# Design review: a helical minibinder against PerR

The target is PerR from Lachnospiraceae, a peroxide-responsive transcriptional repressor. The site is a largely helical surface in the N-terminal part of the protein, edged by loops, where hydrophobic side chains lie among charged ones.

Target sequence: MNLKRSKQRDSIKEFLASRKDHPTADIVYMNVRQSFPNISLGTVYRNLTLLADIGEITRLRVGDGIDHFDYDTSPHYHFVCSMCGSVSDLNLPVSSKMTEAAKEGFEGEIEGQVTYFYGRCNKCIQKSGCQSALQHGLPD

Starting binder, 65 residues: NAAKLDWIARILVLARRVLINLFRQAADAIEAGDEARTRERIEQIISDVRSHIQRLEDTLNAPDQ

On the target, one helix supplies Ala25, Asp26, Ile27, Tyr29, Met30 and Arg33, and another supplies Leu41, Gly42, Thr43, Tyr45 and Arg46. The loops add Thr24, Ser40, Arg61, Ile66 and Asp67. The starting binder meets this surface with Arg10, Ile11, Leu14, Arg17, Val18 and Leu22 from its helix 1, and with Asp48 and His52 from its helix 2.

All structures and effects described here come from computational prediction, not from measurement. Each round makes one or more replacements in the current lead, the highest-ranked binder up to that point.

## The face of helix 1 and its helix 2 neighbours

Round 1, Trp7Met/Asp48Glu, ranks far lower than the starting design. Before the change, binder Trp7 only grazes target Gly42, Tyr45 and Arg46, while binder Asp48 hydrogen-bonds to target Tyr29 and forms a salt bridge with Arg33. The variant cannot be placed reliably on the target. Methionine gives up a broad ring, and glutamate holds the same charge one carbon farther out, so either could be responsible.

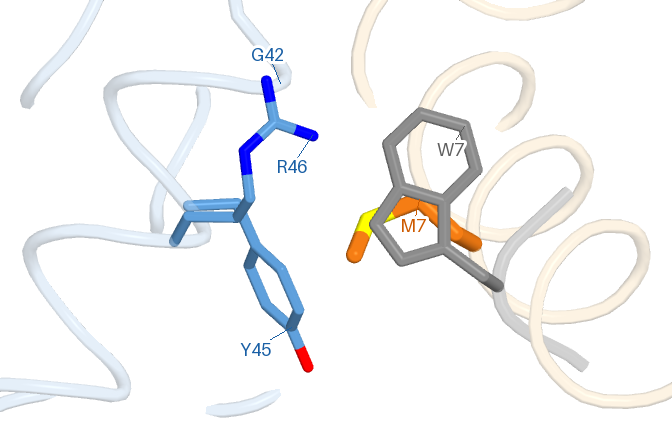
Trp7Met beside target Gly42, Tyr45 and Arg46, with the old side chain in gray, the new one in orange and target residues in blue. In every panel, a dashed line is a polar contact in that particular model; the text counts only contacts that most of the models share.

In round 2, Leu14Met/Asp48Gln is predicted to be very harmful. Binder Leu14 sits at the centre of the interface, against target Ala25, Asp26, Leu41, Tyr45 and Ile66. Methionine trades its branched shape for a flexible chain, and glutamine at position 48 lacks the charge that pairs with target Arg33. No dependable complex emerges, and the two effects cannot be separated.

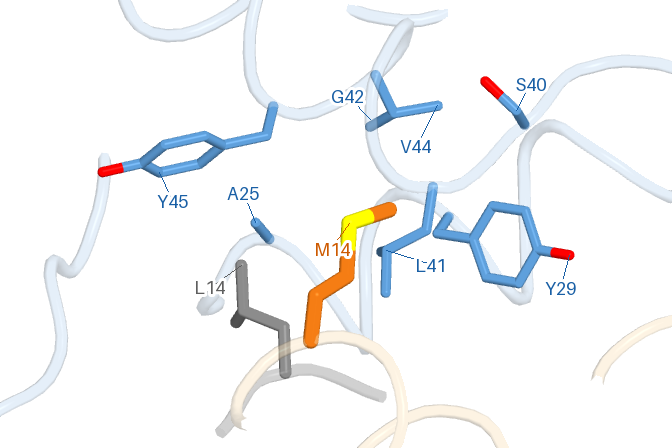
Leu14Met, overlaid on the earlier design's pose, near target Ala25, Tyr29, Leu41 and Tyr45.

Ile11Thr/Gln44Ile, in round 3, is predicted to bind worse. Binder Ile11 rests against target Tyr45, whereas binder Gln44 on helix 2 hardly reaches target Arg33. A smaller, more polar threonine may cover the tyrosine ring poorly, but the variant's placement is uncertain and the replacement at position 44 may also contribute.

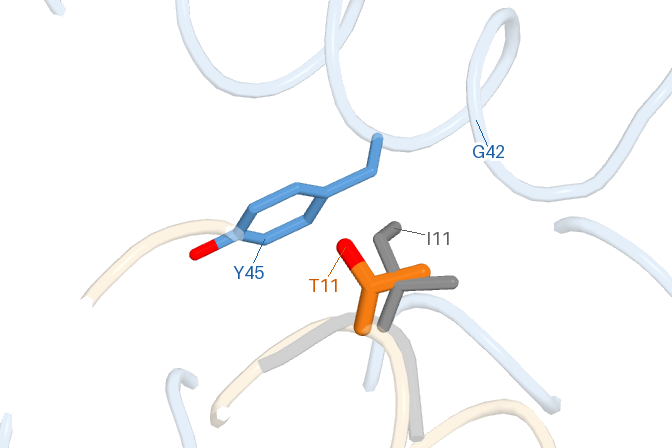
Ile11Thr with target Gly42 and Tyr45.

Round 4 makes Leu14Trp alone, and the design ranks far lower. Where leucine nestles among target Ala25, Leu41, Tyr45 and Ile66, tryptophan yields no trustworthy arrangement. Both residues are hydrophobic, which suggests that the large, rigid indole is the wrong size for this space.

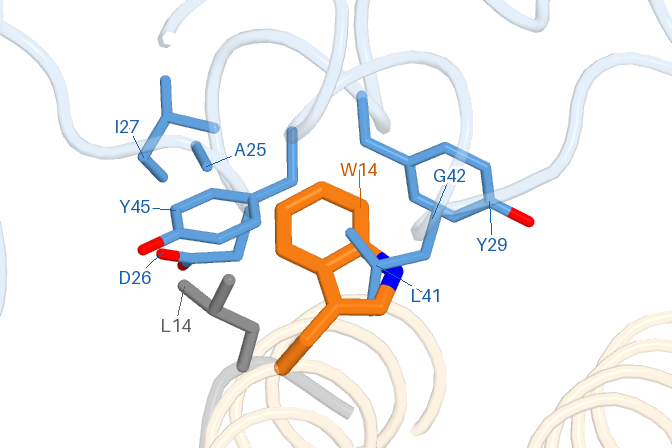
Leu14Trp, superimposed on the earlier design's pose, among target Ala25, Asp26, Tyr29, Leu41 and Tyr45.

## Around target Asp26 and Met30

The round 5 pair, Arg17Glu/Arg55Lys, is predicted to be harmful. Binder Arg17 forms a salt bridge with target Asp26, hydrogen-bonds to Thr24 and lies along Asp26 and Ile66. Binder Arg55, on helix 2, only skims target Ser40. Glutamate at position 17 would put one acid beside another, a plausible cause, although the variant has no well-defined pose and the lysine is not tested separately.

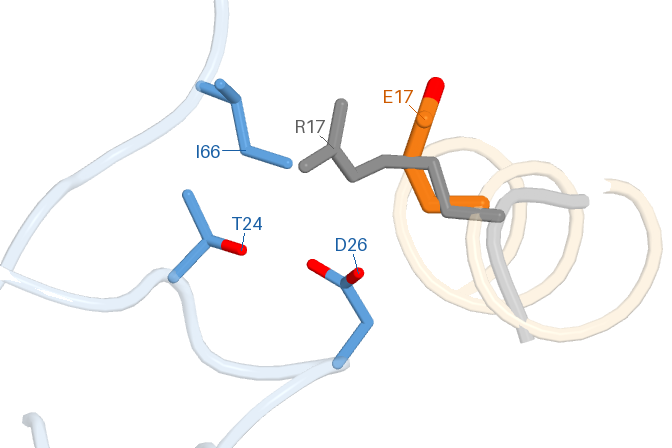
Arg17Glu with target Thr24, Asp26 and Ile66.

With Arg17Leu in round 6, the design ranks lower. Leucine still leans on target Asp26, but the salt bridge, the hydrogen bond to Thr24 and the contact with Ile66 are gone. This single replacement suggests that arginine's reach and charged tip supply something that a short hydrophobic chain cannot.

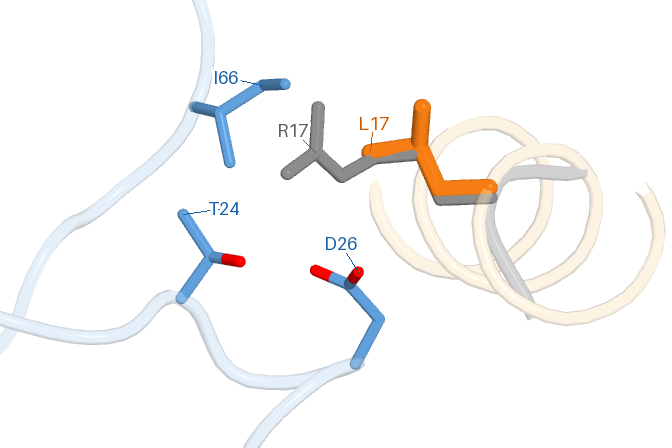
Arg17Leu beside target Thr24, Asp26 and Ile66.

Round 7, Leu22Phe, is predicted to bind worse. Binder Leu22, farther along helix 1, contacts target Met30, and the phenylalanine variant is not docked with any certainty. A flat, bulkier ring may fit this edge less comfortably, though there are no new contacts to confirm it.

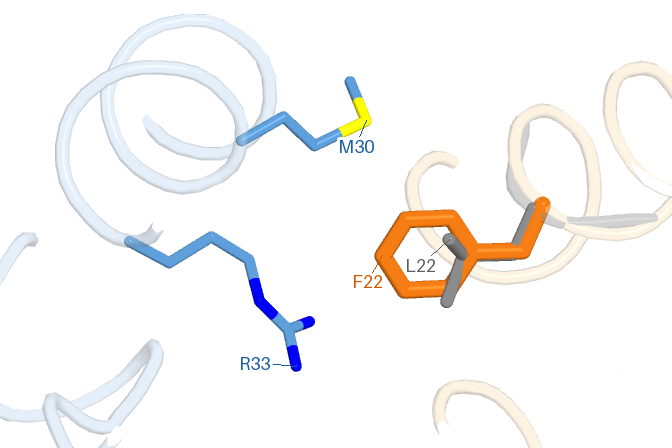
Leu22Phe near target Met30 and Arg33.

## The far end of helix 2

In round 8, Leu60Ala is predicted to be harmless, with no gain either. Neither leucine nor alanine at this binder position keeps a consistent contact with the target, which fits the unchanged ranking. The starting design remains the current lead.

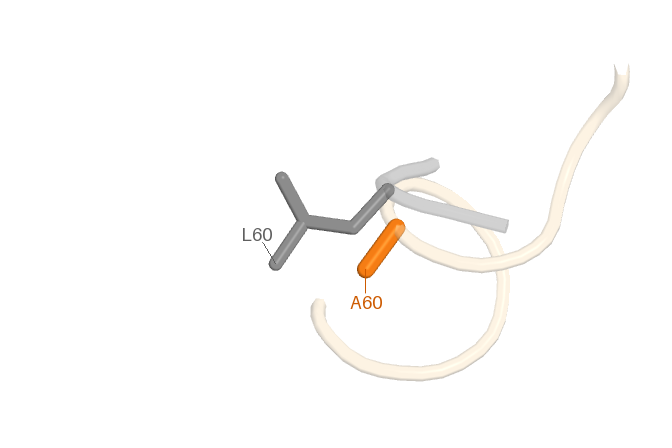
Leu60Ala, with no target residue near enough to be drawn.

## Around target Leu41 and Tyr45

Leu14Tyr ranks far lower in round 9. Leucine's close fit against target Ala25, Leu41, Tyr45 and their neighbours gives way to a complex too uncertain to interpret. As with tryptophan, crowding by a ring is a likely explanation, and tyrosine also brings a hydroxyl into a mostly nonpolar space.

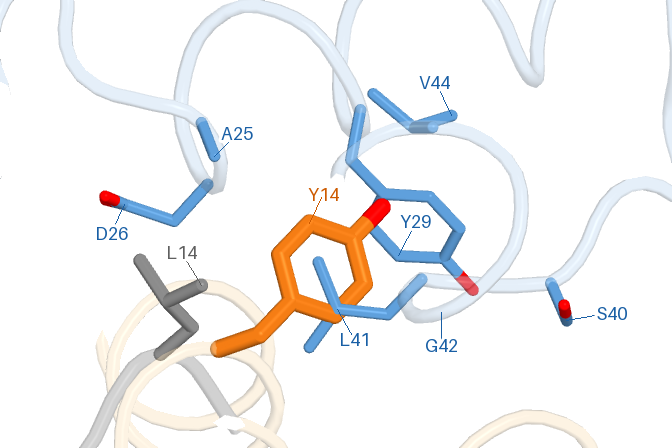
Leu14Tyr, laid over the earlier design's pose, near target Ala25, Asp26, Tyr29 and Leu41.

Round 10 introduces Trp7Gly, which is predicted to be very harmful. Binder Trp7 has only glancing contact with target Gly42, Tyr45 and Arg46, yet the glycine variant finds no reliable position. Those contacts do not explain so large an effect. Glycine may loosen the start of helix 1, or the ring may matter more than it appears to, which would also fit the result with methionine in round 1.

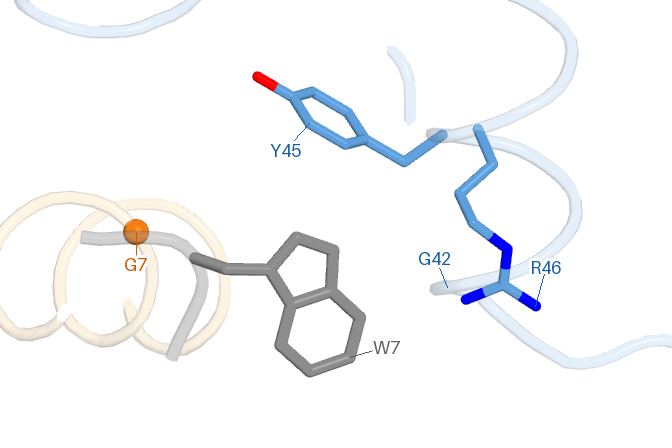
Trp7Gly with target Gly42, Tyr45 and Arg46.

With Ile11Phe, in round 11, the design is predicted to bind better. Isoleucine touches target Tyr45, whereas phenylalanine lies against Leu41 and Gly42. Glycine leaves the target's backbone exposed, and a flat ring probably covers that surface well. Elsewhere, binder Arg10 gains a salt bridge to target Asp67, and binder Gln44 and Asp48 settle against target Arg33 and Tyr29, respectively. This variant becomes the current lead.

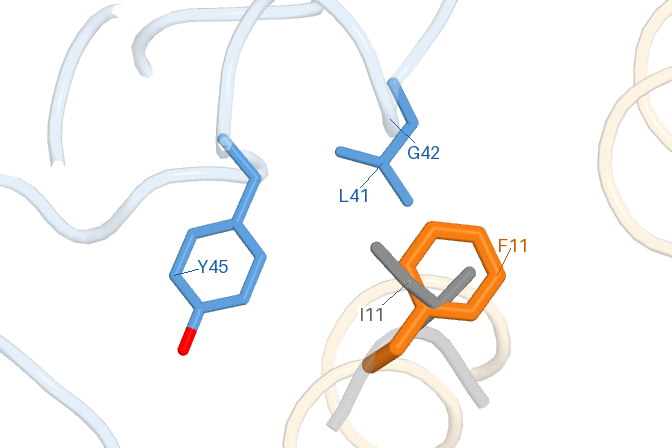
Ile11Phe beside target Leu41, Gly42 and Tyr45.

## The edge at target Met30

Round 12, Asn21His/Ile46Arg, ranks higher, and both replacements are carried forward. Binder Asn21 on helix 1 scarcely reaches target Met30, while histidine sets its ring against it. Binder position 46 on helix 2 has no lasting target contact with either side chain, and binder Gln44 loses its packing with target Arg33. The histidine is the visible addition to the interface, but the gain can only be assigned to the pair.

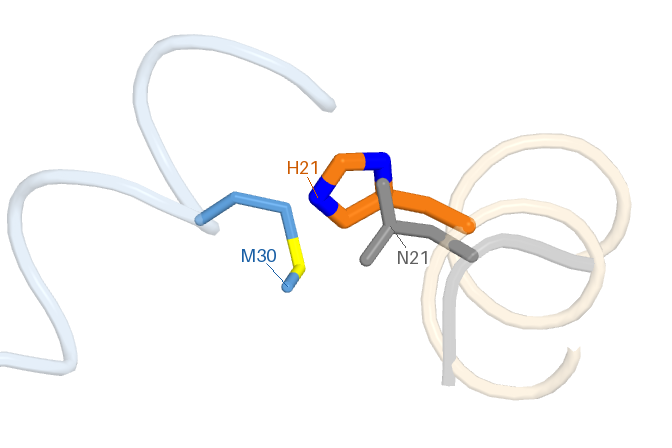
Asn21His next to target Met30.

In round 13, Arg17Leu/Leu22Ala is predicted to bind far worse than the current lead. It removes the binder arginine that engages target Thr24, Asp26 and Ile66, and shortens the side chain that meets target Met30. No credible pose remains. The drop exceeds that of Arg17Leu alone, hinting at an added cost from alanine, although the two rounds start from different leads.

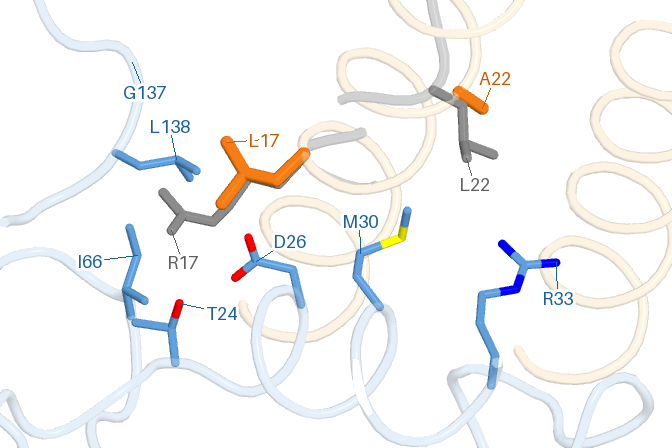
Arg17Leu/Leu22Ala with target residues including Thr24, Asp26, Met30, Arg33 and Ile66.

## The polar rim at target Arg46 and Asp26

Arg55Glu, in round 14, is predicted to be helpful. By this stage binder Arg55 hydrogen-bonds to target Ser40 and Thr43 and rests on Gly42, but it also sits near the positive charge of target Arg46. Glutamate keeps a hydrogen bond to Ser40, makes one to the backbone of Gly42 and forms a salt bridge with that arginine. Turning repulsion into attraction probably accounts for the gain, which comes even though binder Asp48 loses its packing against target Tyr29. Glu55 joins the current lead.

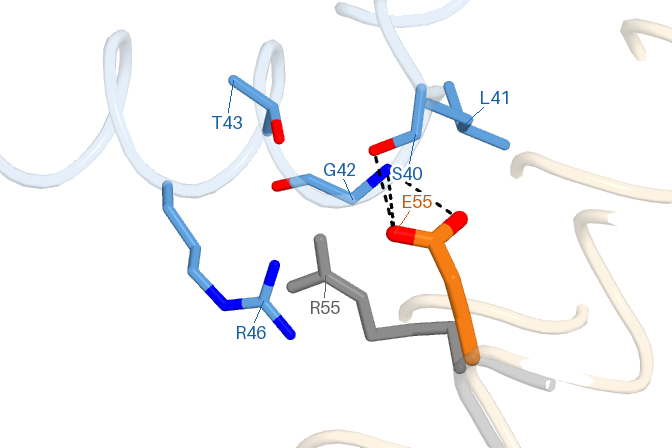
Arg55Glu among target Ser40, Leu41, Gly42, Thr43 and Arg46.

Round 15 restores asparagine with His21Asn and ranks about the same. In the current lead, binder His21 hydrogen-bonds to target Asp26 as well as contacting Met30. Asparagine merely brushes Met30, while binder Leu14 regains contact with target Asp26. The histidine therefore looks dispensable in this background, and the source of the round 12 gain stays unresolved. The current lead keeps His21.

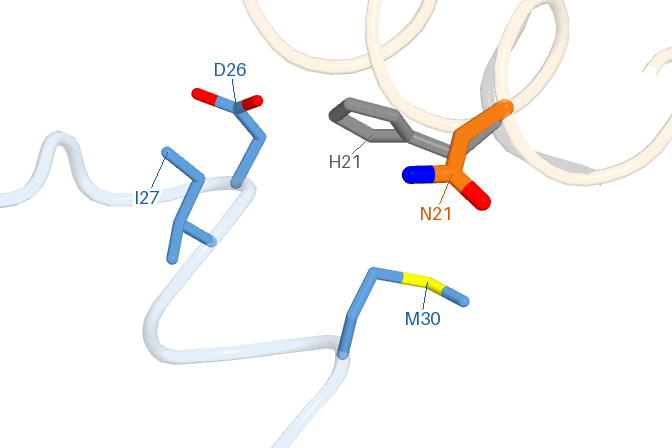
His21Asn near target Asp26, Ile27 and Met30.

## The central patch at target Ala25

Leu14Lys is predicted to be very harmful in round 16. Lysine still lies against target Ala25, Leu41 and Tyr45 but loses Ile66. Binder Arg10 also parts from target Tyr45 and Arg61, while binder His21 gains packing with target Asp26. Since much of the contact at position 14 survives, the likely cost is a charged group held in nonpolar surroundings without a partner.

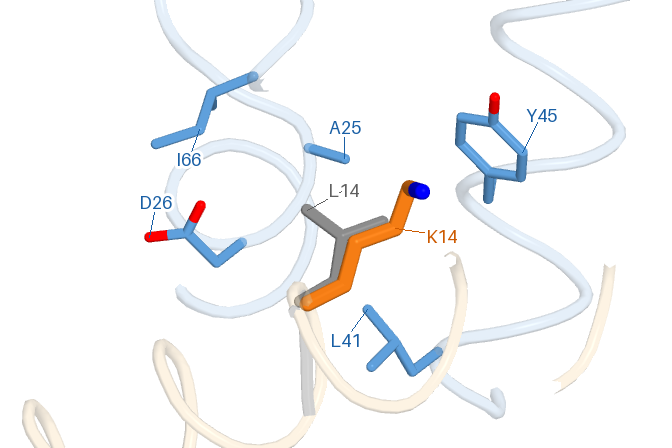
Leu14Lys among target Ala25, Asp26, Leu41, Tyr45 and Ile66.

In round 17, Leu14Pro/Leu22Asp ranks about level with the current lead and is not adopted. Proline contacts target Ala25, Asp26 and Ile66, giving up leucine's contacts with Leu41 and Tyr45. Binder Asp22 exchanges packing against target Met30 for a salt bridge with Arg33, which also has binder Arg41's like charge nearby. Binder Phe11 picks up target Tyr45 as binder Arg10 shifts from that ring to target Arg61, and binder His21 and Glu55 lose their hydrogen bonds to target Asp26 and Ser40, respectively.

Proline usually disrupts a helix, so this result is surprising. Its compact, uncharged ring may be tolerated here, or the new salt bridge may offset a loss. Neither replacement is tested alone.

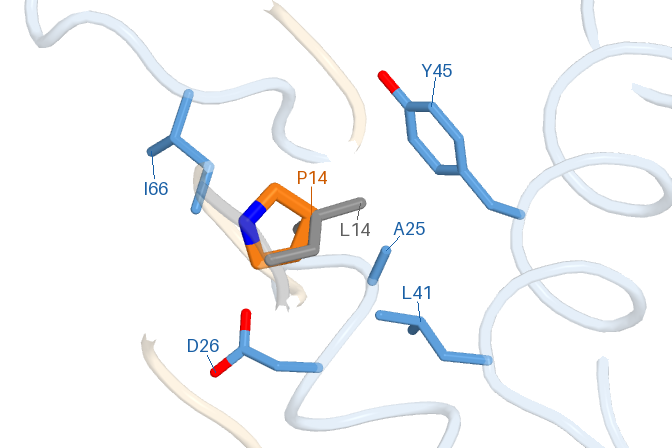
Leu14Pro with target Ala25, Asp26, Leu41, Tyr45 and Ile66.

## The whole interface

The best design is the one from round 14, carrying Ile11Phe/Asn21His/Ile46Arg/Arg55Glu. It ranks far higher than the start, and its interface is predicted with confidence.

Final binder sequence: NAAKLDWIARFLVLARRVLIHLFRQAADAIEAGDEARTRERIEQIRSDVRSHIQELEDTLNAPDQ

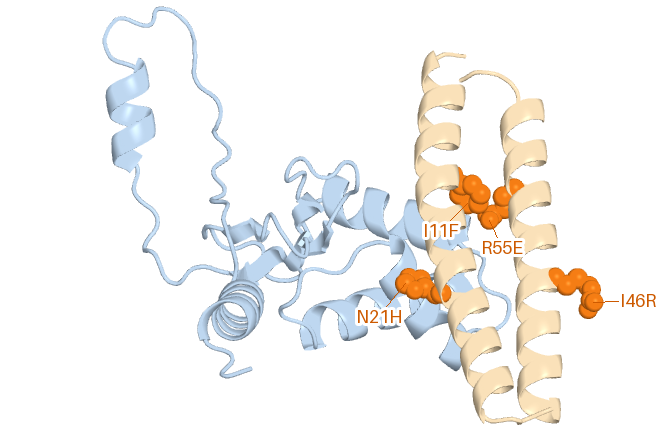
The whole final complex, with the target in pale blue, the binder in pale orange and side chains that differ from the start as orange spheres.

The predictions favor a hydrophobic centre on binder helix 1. Leu14 fits among target Ala25, Leu41, Tyr45 and Ile66, and an aromatic ring at binder position 11 covers target Leu41 and Gly42. Binder Trp7 is worth keeping, and in the final complex it lies against target Tyr45 and Arg46. Binder Arg10 meets target Tyr45, and binder Val18 and His52 both meet target Leu41, though these three binder positions are never varied.

Around that centre, the predictions favor complementary charges: binder Arg17 for target Asp26, binder Glu55 for target Arg46, and probably binder Asp48 for target Arg33 and Tyr29, although position 48 is only changed in pairs. Binder position 21 accepts histidine or asparagine. At binder position 22, leucine suits target Met30 better than phenylalanine does, and aspartate remains a possibility seen only alongside Pro14.

The changes to avoid, on these predictions, are a large aromatic or a lysine at binder position 14, glycine at 7, loss of the arginine at 17, and a positive charge at 55 facing target Arg46.